Nanobody substitutions against a Single domain-containing protein

The target is the Single domain-containing protein from the obscura group: MGFTPETEVSLNNYAHTAYPGRCVLDMEPSLVTLELGQGINLPNIPCVVLYCIGDGYGALHKCDHSKPPQSCRYGDFQKLDAAFPDCCQRKIICD

The starting binder is a nanobody, numbered sequentially along its chain: QVQLVESGGGLVQAGGSLRLSCAASGRISSSSLMGWFRQAPGKEREFVAVVVASDGSTDYAHSVKGRFTISRDNAKNTVYLQMNSLKPEDTAVYYCAVFPPGPGPTMEIYWGQGTQVTVSS

Predicted starting complex, target first:
Amino acid sequence: MGFTPETEVSLNNYAHTAYPGRCVLDMEPSLVTLELGQGINLPNIPCVVLYCIGDGYGALHKCDHSKPPQSCRYGDFQKLDAAFPDCCQRKIICD
Amino acid sequence: QVQLVESGGGLVQAGGSLRLSCAASGRISSSSLMGWFRQAPGKEREFVAVVVASDGSTDYAHSVKGRFTISRDNAKNTVYLQMNSLKPEDTAVYYCAVFPPGPGPTMEIYWGQGTQVTVSS
């Protein structure tokens, strides 16, 4: 049985002058552009999703691992290949 | 599902103020973004302001920084846009939006029906 932590979001600027109105990420070997409402899983960070909210502004969504249930701690990820936020699911280790 | 109802639009002279409200029904995740967009005739819908539901952090389009303030009342599930020092170029239909965290490659965006703001010179 897994536990799904809360999620958190931060605002970042992904604007690029060559692609006005879009969010641009360097995902070697090529650039990826996102329009309003489009998202992408970041390749080197498990269970982190970037959504474009327009005009180069991006919303970076991640799992909030700071608040396990009382008297417990988080163990291994249970569904890392699932779509956000289900990929945040963790095993719970309680004393 | 989330339903959004905007209010507070109207006609105002340049230099004036308006306060827009957006009441959300349904559950809003703490990791959601809530924001305001606007669309003038013949133009694409553009970003105005956004607030993060969980920590209240905000960001603004450059054209409105210092004049507009977004805020949220967590208890009422309502977001506000205080618009000061209004200019004729602020004339547009203003839309409330909620960006919940969602599965898949395309975020599901919930839009309100819009409220007209008209700034006369």
């Amino acid at each position: 049985m897994g536990f799904t932590p809360e999620t958190e979001v931060s605002l970042n600027n992904y604007a690029h002058t060559a692609y006005p109105g879009r969010c641009v990420l360097d995902m070697e070997p090529s650039l990826v552009t996102l329009e309003l409402g489009q998202g992408i899983n970041l390749p080197n960070i498990p269970c982190v999703v970037l959504y474009c909210i327009g005009d180069g502004y991006g919303a970076l969504h991640k799992c909030d691992h700071s608040k396990p249930p009382q008297s417990c701690r988080y163990g291994d990820f249970q569904k890392l290949d699932a779509a956000f936020p289900d990929c945040c699911q963790r095993k719970i280790i309680c004393d | 599902q989330v339903q959004l109802v905007e209010s507070g639009g109207g006609l105002v002279q340049a230099g004036g103020s308006l306060r827009l409200s957006c009441a959300a029904s349904g559950r809003i995740s703490s990791s959601s973004l809530m924001g305001w967009f606007r669309q003038a005739p013949g133009k694409e819908r553009e970003f105005v302001a956004v607030v993060v539901a969980s920590d209240g952090s905000t960001d603004y389009a450059h054209s409105v920084k210092g004049r507009f303030t977004i805020s949220r009342d967590n208890a009422k599930n309502t977001v506000y846009l205080q618009m000061n020092s209004l200019k004729p170029e602020d004339t547009a239909v203003y839309y409330c939006a909620v960006f919940p965290p969602g599965p898949g490659p395309t975020m599901e965006i919930y839009w309100g029906q819009g409220t007209q703001v008209t700034v006369s010179s």

All structures and changes in binding described here are computed predictions, with none measured in the laboratory.

Round 1 makes G102L in the binder's CDR3 loop, where Gly102 forms a backbone hydrogen bond to the target's Tyr51. The predicted effect is weaker binding than the starting design, which remains the baseline. Leu102 only grazes Tyr51, and the binder's Ser31 stops packing against target Thr7. Glycine lets a loop bend tightly, and a bulky side chain may be hard to accommodate here.

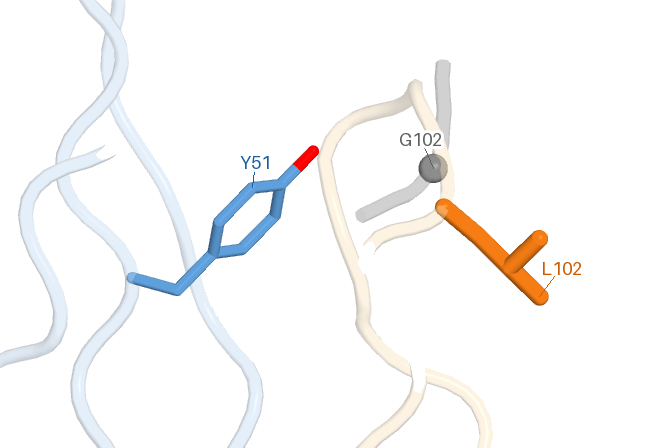
G102L beside target Tyr51, with the old side chain in gray, the new one in orange and target residues in blue. Here and below, any dashes link polar atoms that lie close in one sampled model; the discussion ignores those that don't recur across predictions.

Round 2 tries T58H in CDR2, where Thr58 just brushes the target's Leu11. Set against the baseline, it is predicted to be about equivalent and is not kept. His58 makes the same faint contact, which suggests that this side chain contributes little to the interface.

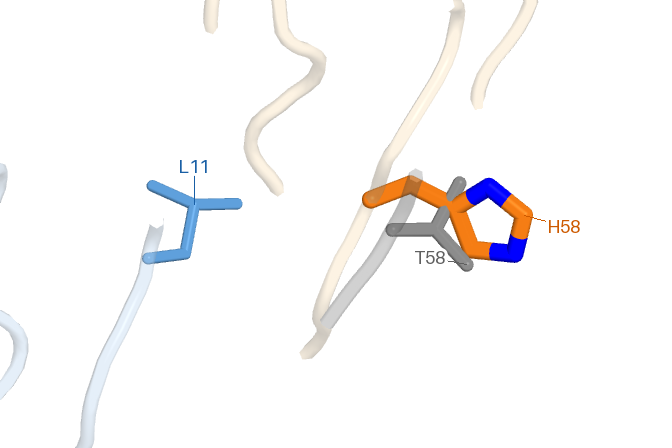
T58H with target Leu11.

Round 3 combines L33F and P105L. Leu33, in CDR1, packs against the target's Val9, Leu11, Ile53 and Ala59, while Pro105, in CDR3, shares a backbone hydrogen bond with target Gly39. The pair is expected to make a poorer binder, so the baseline stands. Phe33 retains three partners but loses Leu11. Leu105 keeps the hydrogen bond and adds packing on target Gly39 and Ile40, while framework Trp111 comes away from target Leu36. The hydrophobic fit may be disturbed, but we cannot tell which substitution is responsible.

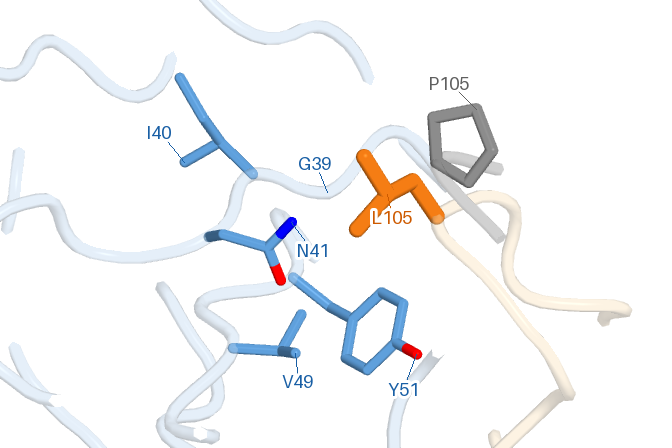
P105L with target Gly39, Ile40, Asn41, Val49 and Tyr51.

Round 4 pairs P100Q with E108K, at CDR3 positions where neither Pro100 nor Glu108 steadily touches the target. The computed verdict is a large gain, and this design becomes the baseline. The new side chains make no steady contact either. Elsewhere, the binder's Pro101 now packs on target Tyr51, while Ser31 loses its hydrogen bond and packing with target Thr7, and Leu33 leaves target Val9. These shifts do not readily explain so large a gain. Removing a proline may let the loop settle differently, and the added positive charge may suit a target with more acidic than basic residues, but neither substitution is tested alone.

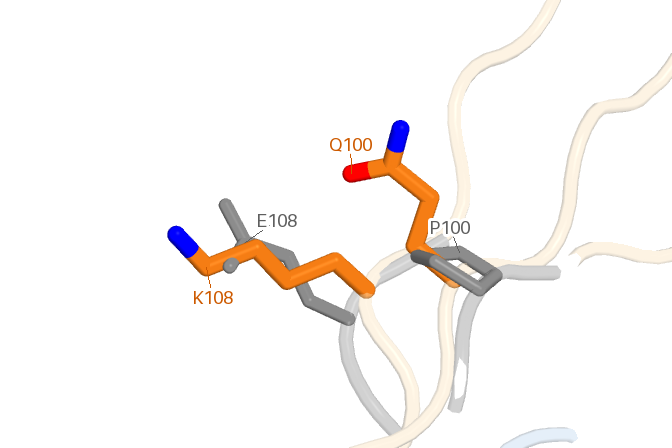
P100Q and E108K, with no target residue near enough to draw.

Round 5 makes F99T in CDR3, where Phe99 packs against the target's Leu36 and Ile53. The model classes this as strongly affinity-reducing, and it is discarded. Thr99 has no steady contact. The binder's Ser31 regains its hydrogen bond to target Thr7, and Leu33 trades target Ala59 for Val9 and Leu11, but these changes evidently do not compensate. Threonine is probably too short and polar to cover the hydrophobic surface that the ring reached.

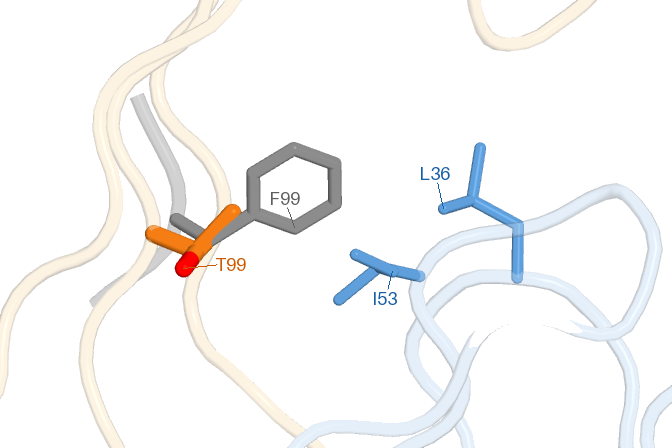
F99T with target Leu36 and Ile53.

Round 6 tries V52F in CDR2, where Val52 rests on the target's Val9 and Leu11. Binding is expected to become much weaker, so valine stays. The variant yields no reliable bound structure, leaving no new contacts to inspect. One plausible reading is that a phenyl ring is too large for a space that valine fills against the target's strand.

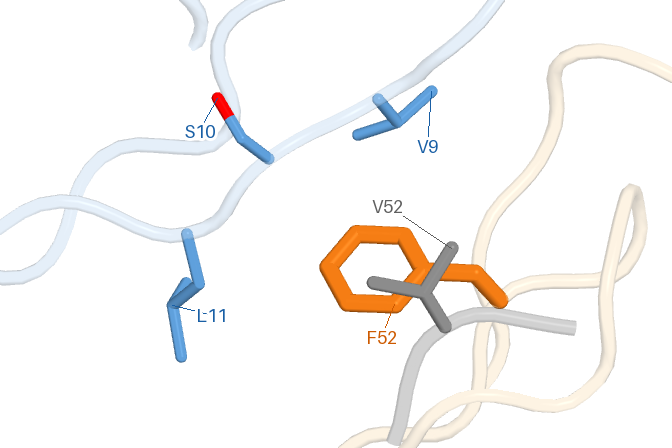
V52F with target Val9, Ser10 and Leu11.

Round 7 returns to Gly102 and its backbone hydrogen bond to target Tyr51, with G102R. The prediction comes out worse than the baseline, which is retained. Arg102 only skims target Tyr51 and Phe84, and the binder's Gly104 also loses its backbone hydrogen bond to Tyr51. A close approach of like charges, between binder Glu46 and target Asp55, disappears without rescuing the design. Leucine and arginine differ in chemistry but are both large, which points to bulk as the difficulty.

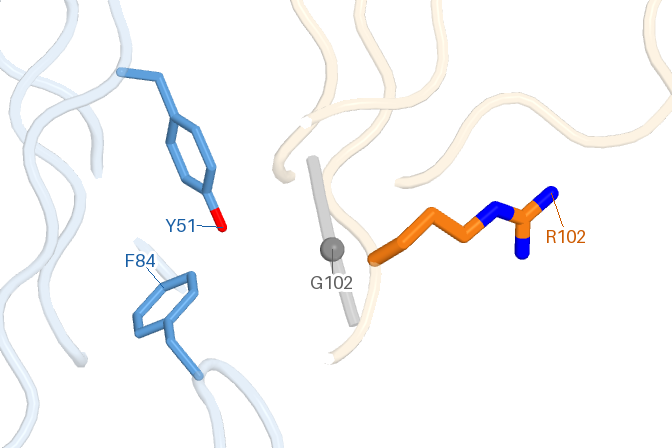
G102R with target Tyr51 and Phe84.

Round 8 makes P105S. In the baseline, Pro105 packs on target Gly39 and shares a backbone hydrogen bond with it. The serine variant is predicted to bind on a par with the baseline and is not adopted. Ser105 keeps the backbone bond and adds a hydrogen bond to target Asn41, and the binder's Pro101 gains packing on target Phe84. Against that, the packing on Gly39 and the bond from binder Gly104 to target Tyr51 are lost. The gains and losses seem to cancel.

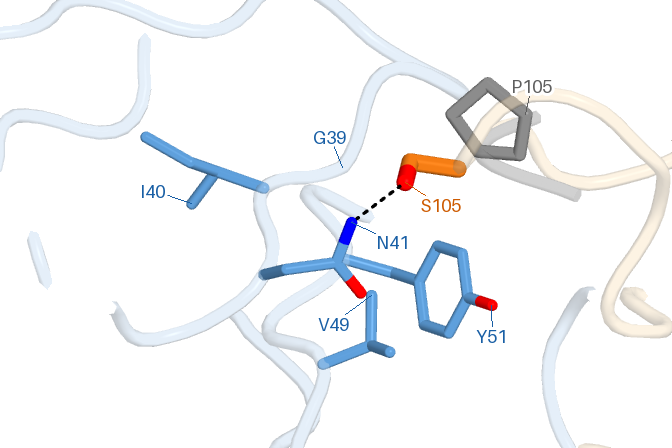
P105S with target Gly39, Ile40, Asn41, Val49 and Tyr51.

Round 9 tries D59N in CDR2, where Asp59 lies against the target's Leu11 and Tyr57. The modelled result is a large loss, and the baseline is unchanged. Asn59 still packs on Tyr57 but no longer on Leu11. The swap removes a charge while hardly altering shape, yet Asp59 shows no salt bridge to the target, so the contacts leave the size of this loss unexplained.

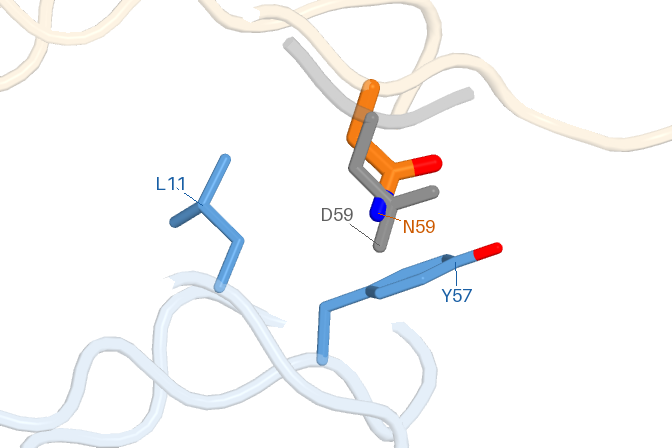
D59N with target Leu11 and Tyr57.

Round 10 combines T58M and F99W. Thr58 lightly touches target Leu11, and Phe99 packs on target Leu36 and Ile53. The pair is predicted to be affinity-neutral and is not carried forward. Met58 stays marginal. Trp99 gives up Leu36 but packs on Ile53 and hydrogen-bonds to its backbone, while framework Phe37 gains packing on target Gly54. Another large aromatic residue seems able to stand in for Phe99, at least alongside Met58.

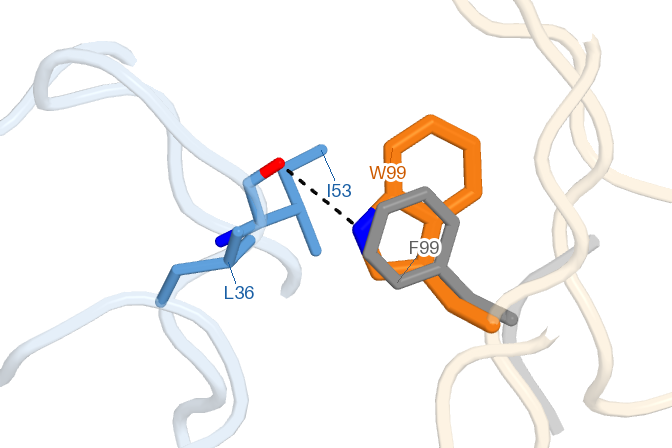
F99W with target Leu36 and Ile53.

Round 11 pairs V50I with M107K. Val50, in CDR2, packs on the target's Leu11 and Ile53, and Met107, in CDR3, packs on target Tyr51 and shares a backbone hydrogen bond with target Gly37. The predicted effect is much weaker binding, so both are dropped. Ile50 has no steady contact, and Lys107 bonds to the backbone of target Gly39 instead, packing on Gly39 and Tyr51. The binder's Phe47 loses its contacts with target Asp55 and, along with Phe37, moves onto target Ile53. Binder Phe99 leaves target Leu36, and Gln100 gains a backbone bond to Tyr51. The whole binder appears to shift, possibly because a charge fits poorly at 107, though this round cannot separate the two substitutions.

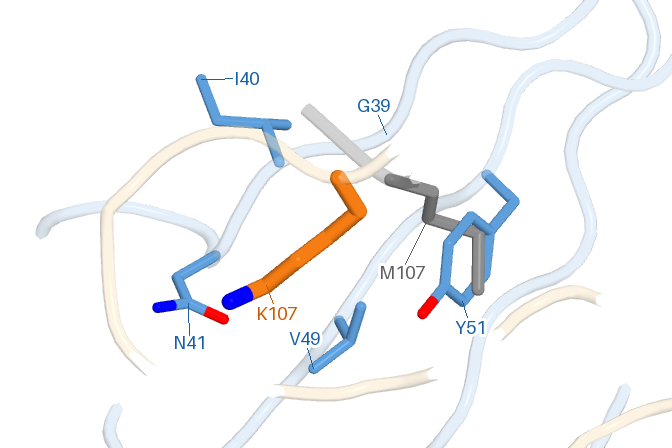
M107K with target Gly39, Ile40, Asn41, Val49 and Tyr51, with the old binder laid onto the new pose.

Round 12 makes L33G and T106D. Leu33 now packs only on target Ala59, and Thr106, in CDR3, grazes target Gly37 and Tyr51. Compared with the baseline, the computed outcome is far worse, and neither is kept. No dependable pose emerges. Removing the leucine could leave a cavity, and aspartate could put a charge somewhere unfavorable, so either or both may be responsible.

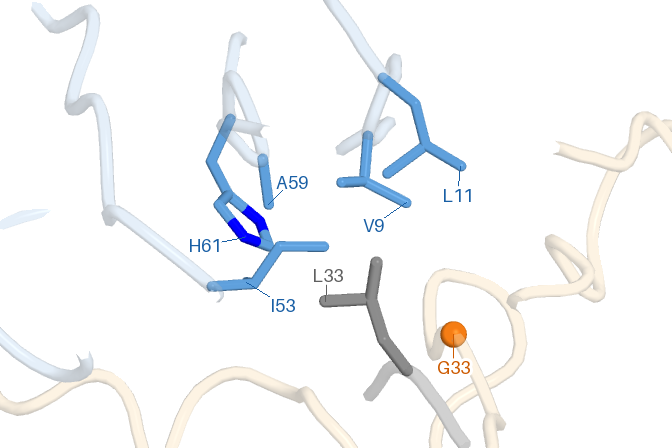
L33G with target Val9, Leu11, Ile53, Ala59 and His61.

Round 13 tries D59I, again replacing the aspartate that lies on target Leu11 and Tyr57. This is predicted to leave the binder inferior to the baseline, so Asp59 stays. Ile59 keeps both contacts, but the binder's Val50 loses its packing on target Leu11 and Ile53. Isoleucine branches close to the backbone and may disturb the fit of that nearby valine.

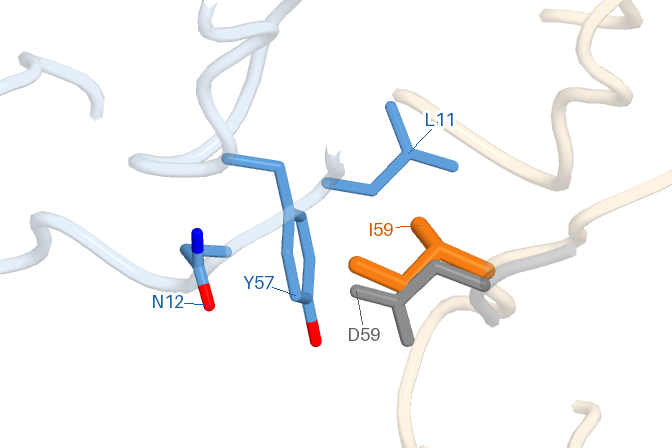
D59I with target Leu11, Asn12 and Tyr57.

Round 14 makes G102S, at the glycine whose backbone bonds to target Tyr51. The predicted verdict is neutral, and the baseline keeps glycine. Ser102 scarcely touches Tyr51, and the binder's Gly104 loses its bond to that residue, while Pro103 and Pro105 gain packing on target Ala83 and Val49, respectively. All three replacements at 102 lose the glycine's hydrogen bond, so that loss alone cannot explain their differences. A small side chain probably lets the loop find compensating contacts.

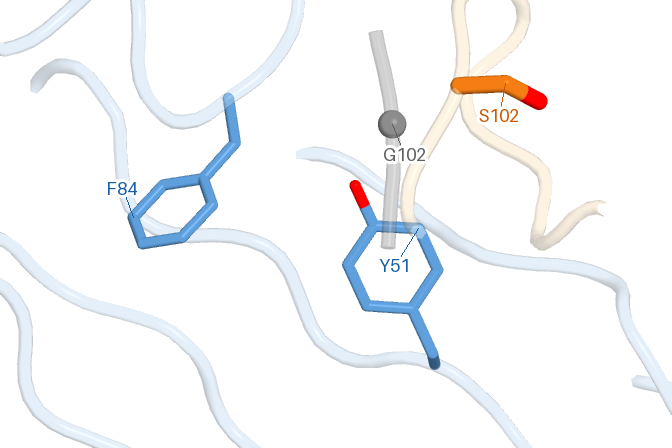
G102S with target Tyr51 and Phe84.

Round 15 tries D59M, with Asp59 still resting on target Leu11 and Tyr57. The model classes it as affinity-neutral, and it is not adopted. Met59 keeps both partners and also reaches target Asn12. A negative charge is therefore apparently not essential here. Methionine's flexible chain may make up for the missing aspartate through packing, in a way that asparagine and isoleucine cannot.

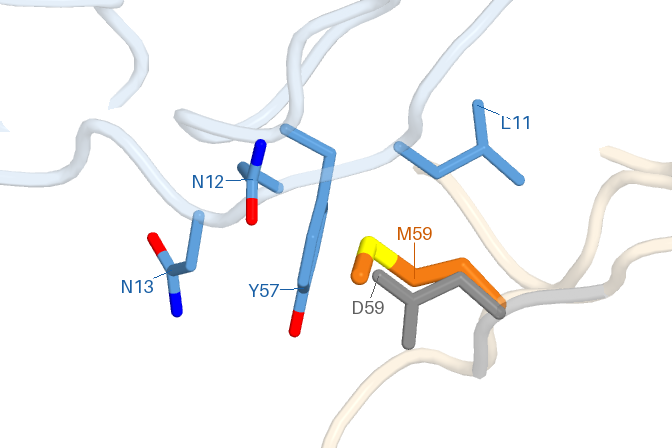
D59M with target Leu11, Asn12, Asn13 and Tyr57.

Round 16 makes M107I. Met107 packs on target Tyr51 and shares a backbone hydrogen bond with target Gly37. Binding is expected to become stronger, and this design is the new baseline. Ile107 packs on both Gly37 and Tyr51, although its backbone bond is gone, as is the one between binder Pro105 and target Gly39. A compact, branched hydrophobic side chain may sit more snugly over the exposed backbone of a glycine, apparently enough to outweigh the lost bonds.

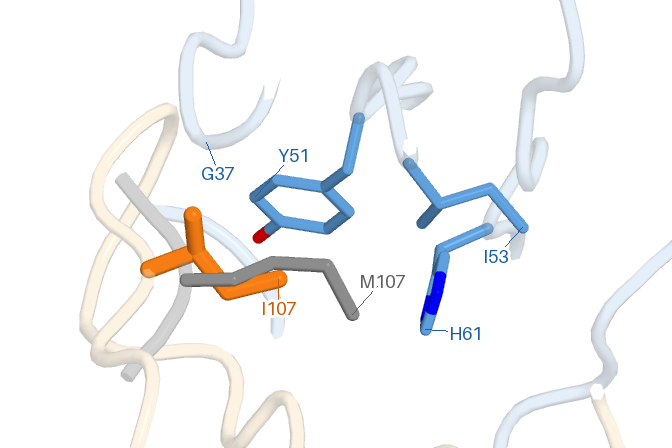
M107I with target Gly37, Tyr51, Ile53 and His61.

Round 17 tries F99K, replacing the ring that packs on target Leu36 and Ile53. Against the new baseline the prediction is far worse, so phenylalanine remains. The model finds no convincing bound arrangement. Lysine has length but lacks a broad flat face and brings a charge to a hydrophobic patch. Together with the threonine and tryptophan variants, this suggests a need for a large aromatic side chain.

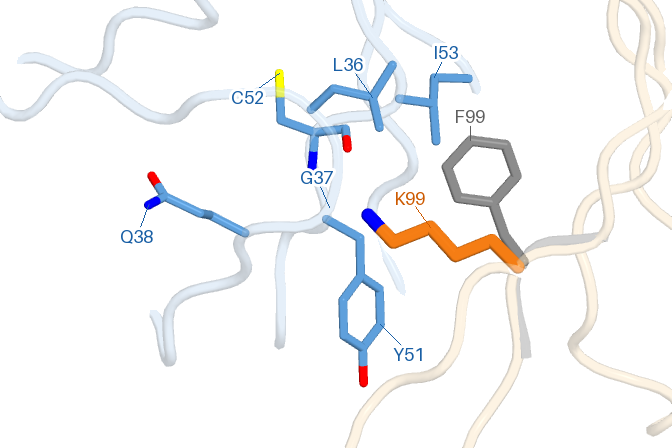
F99K with target Leu36, Gly37, Gln38, Tyr51, Cys52 and Ile53, with the variant laid onto the earlier design's pose.

Round 18 combines V50I and T58L. Val50 packs on target Leu11 and Ile53, and Thr58 is barely in reach of Leu11. The pair is expected to bind about as well as the baseline and is not kept. Ile50 preserves both contacts, and Leu58 remains peripheral. Isoleucine can thus be accommodated at 50, which makes M107K the likelier cause of the loss in round 11, although the surrounding sequence differs.

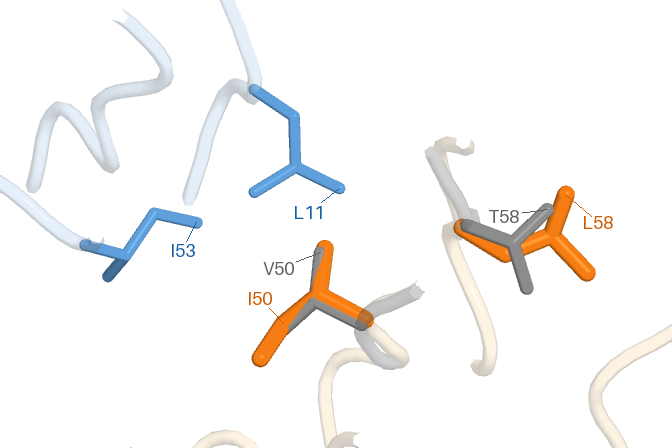
V50I and T58L with target Leu11 and Ile53.

Round 19 pairs P103A with I107M, both in CDR3. Pro103 lightly touches target Ala83 and Phe84, and Ile107 packs on target Gly37 and Tyr51. The computed verdict is a loss, and the baseline holds. Ala103 makes no steady contact. Met107 packs on Tyr51 but not Gly37, and the backbone bonds from binder 107 and 105 to target Gly37 and Gly39 return. The binder's Ser31 gains a backbone bond to target His61, and Asp59 regains packing on target Leu11. However, binder Gly104 loses its bonds to target Tyr51 and Phe84, and Pro105 leaves target Ile40. Undoing round 16 could account for the loss, so the effect of P103A itself is unresolved.

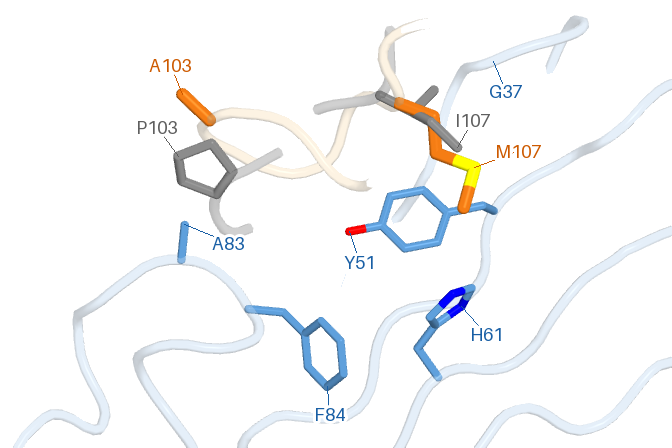
I107M and P103A with target Gly37, Tyr51, His61, Ala83 and Phe84.

The best design overall carries P100Q, E108K and M107I. It is predicted to bind far better than the starting nanobody, with a confidently modelled interface.

Its sequence is: QVQLVESGGGLVQAGGSLRLSCAASGRISSSSLMGWFRQAPGKEREFVAVVVASDGSTDYAHSVKGRFTISRDNAKNTVYLQMNSLKPEDTAVYYCAVFQPGPGPTIKIYWGQGTQVTVSS

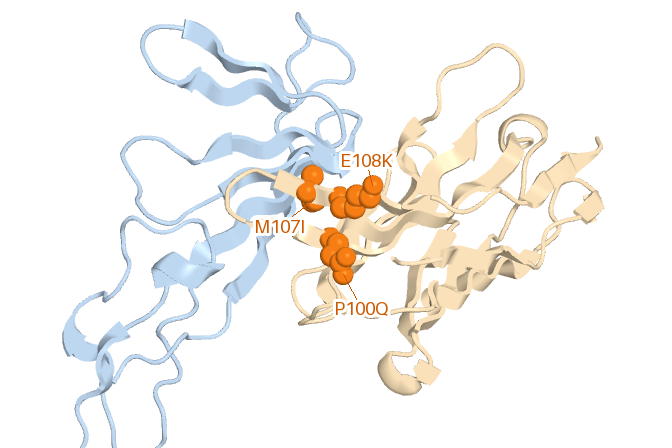
The final complex, with the target in pale blue, the binder in pale orange and the side chains that differ from the start as orange spheres.

The predictions favor a binder that covers this target's hydrophobic surface with closely fitted side chains. A large aromatic at binder position 99 lies over target Leu36 and Ile53, with Phe37, Ile109 and Trp111 also gathered on Leu36. Valine or isoleucine at 50 covers target Leu11 and Ile53, valine at 52 covers Val9 and Leu11, and leucine at 33 meets Ala59. Around target Asp55 and Tyr57, the binder's Phe47 and Tyr60 supply backbone hydrogen bonds, and position 59 does best with aspartate or methionine.

In CDR3, the predictions favor isoleucine at 107 against target Gly37 and Tyr51, glycine or serine at 102, and the pairing of Gln100 with Lys108 despite its lack of direct contact. The binder's Pro101 and Gly104 also engage Tyr51. Position 58 appears permissive, and 105 accepts proline or serine. The choices they disfavor are small polar or charged residues at 99, bulk at 52 or 102, asparagine or isoleucine at 59 and, less certainly, lysine at 107 or replacing the leucine at 33.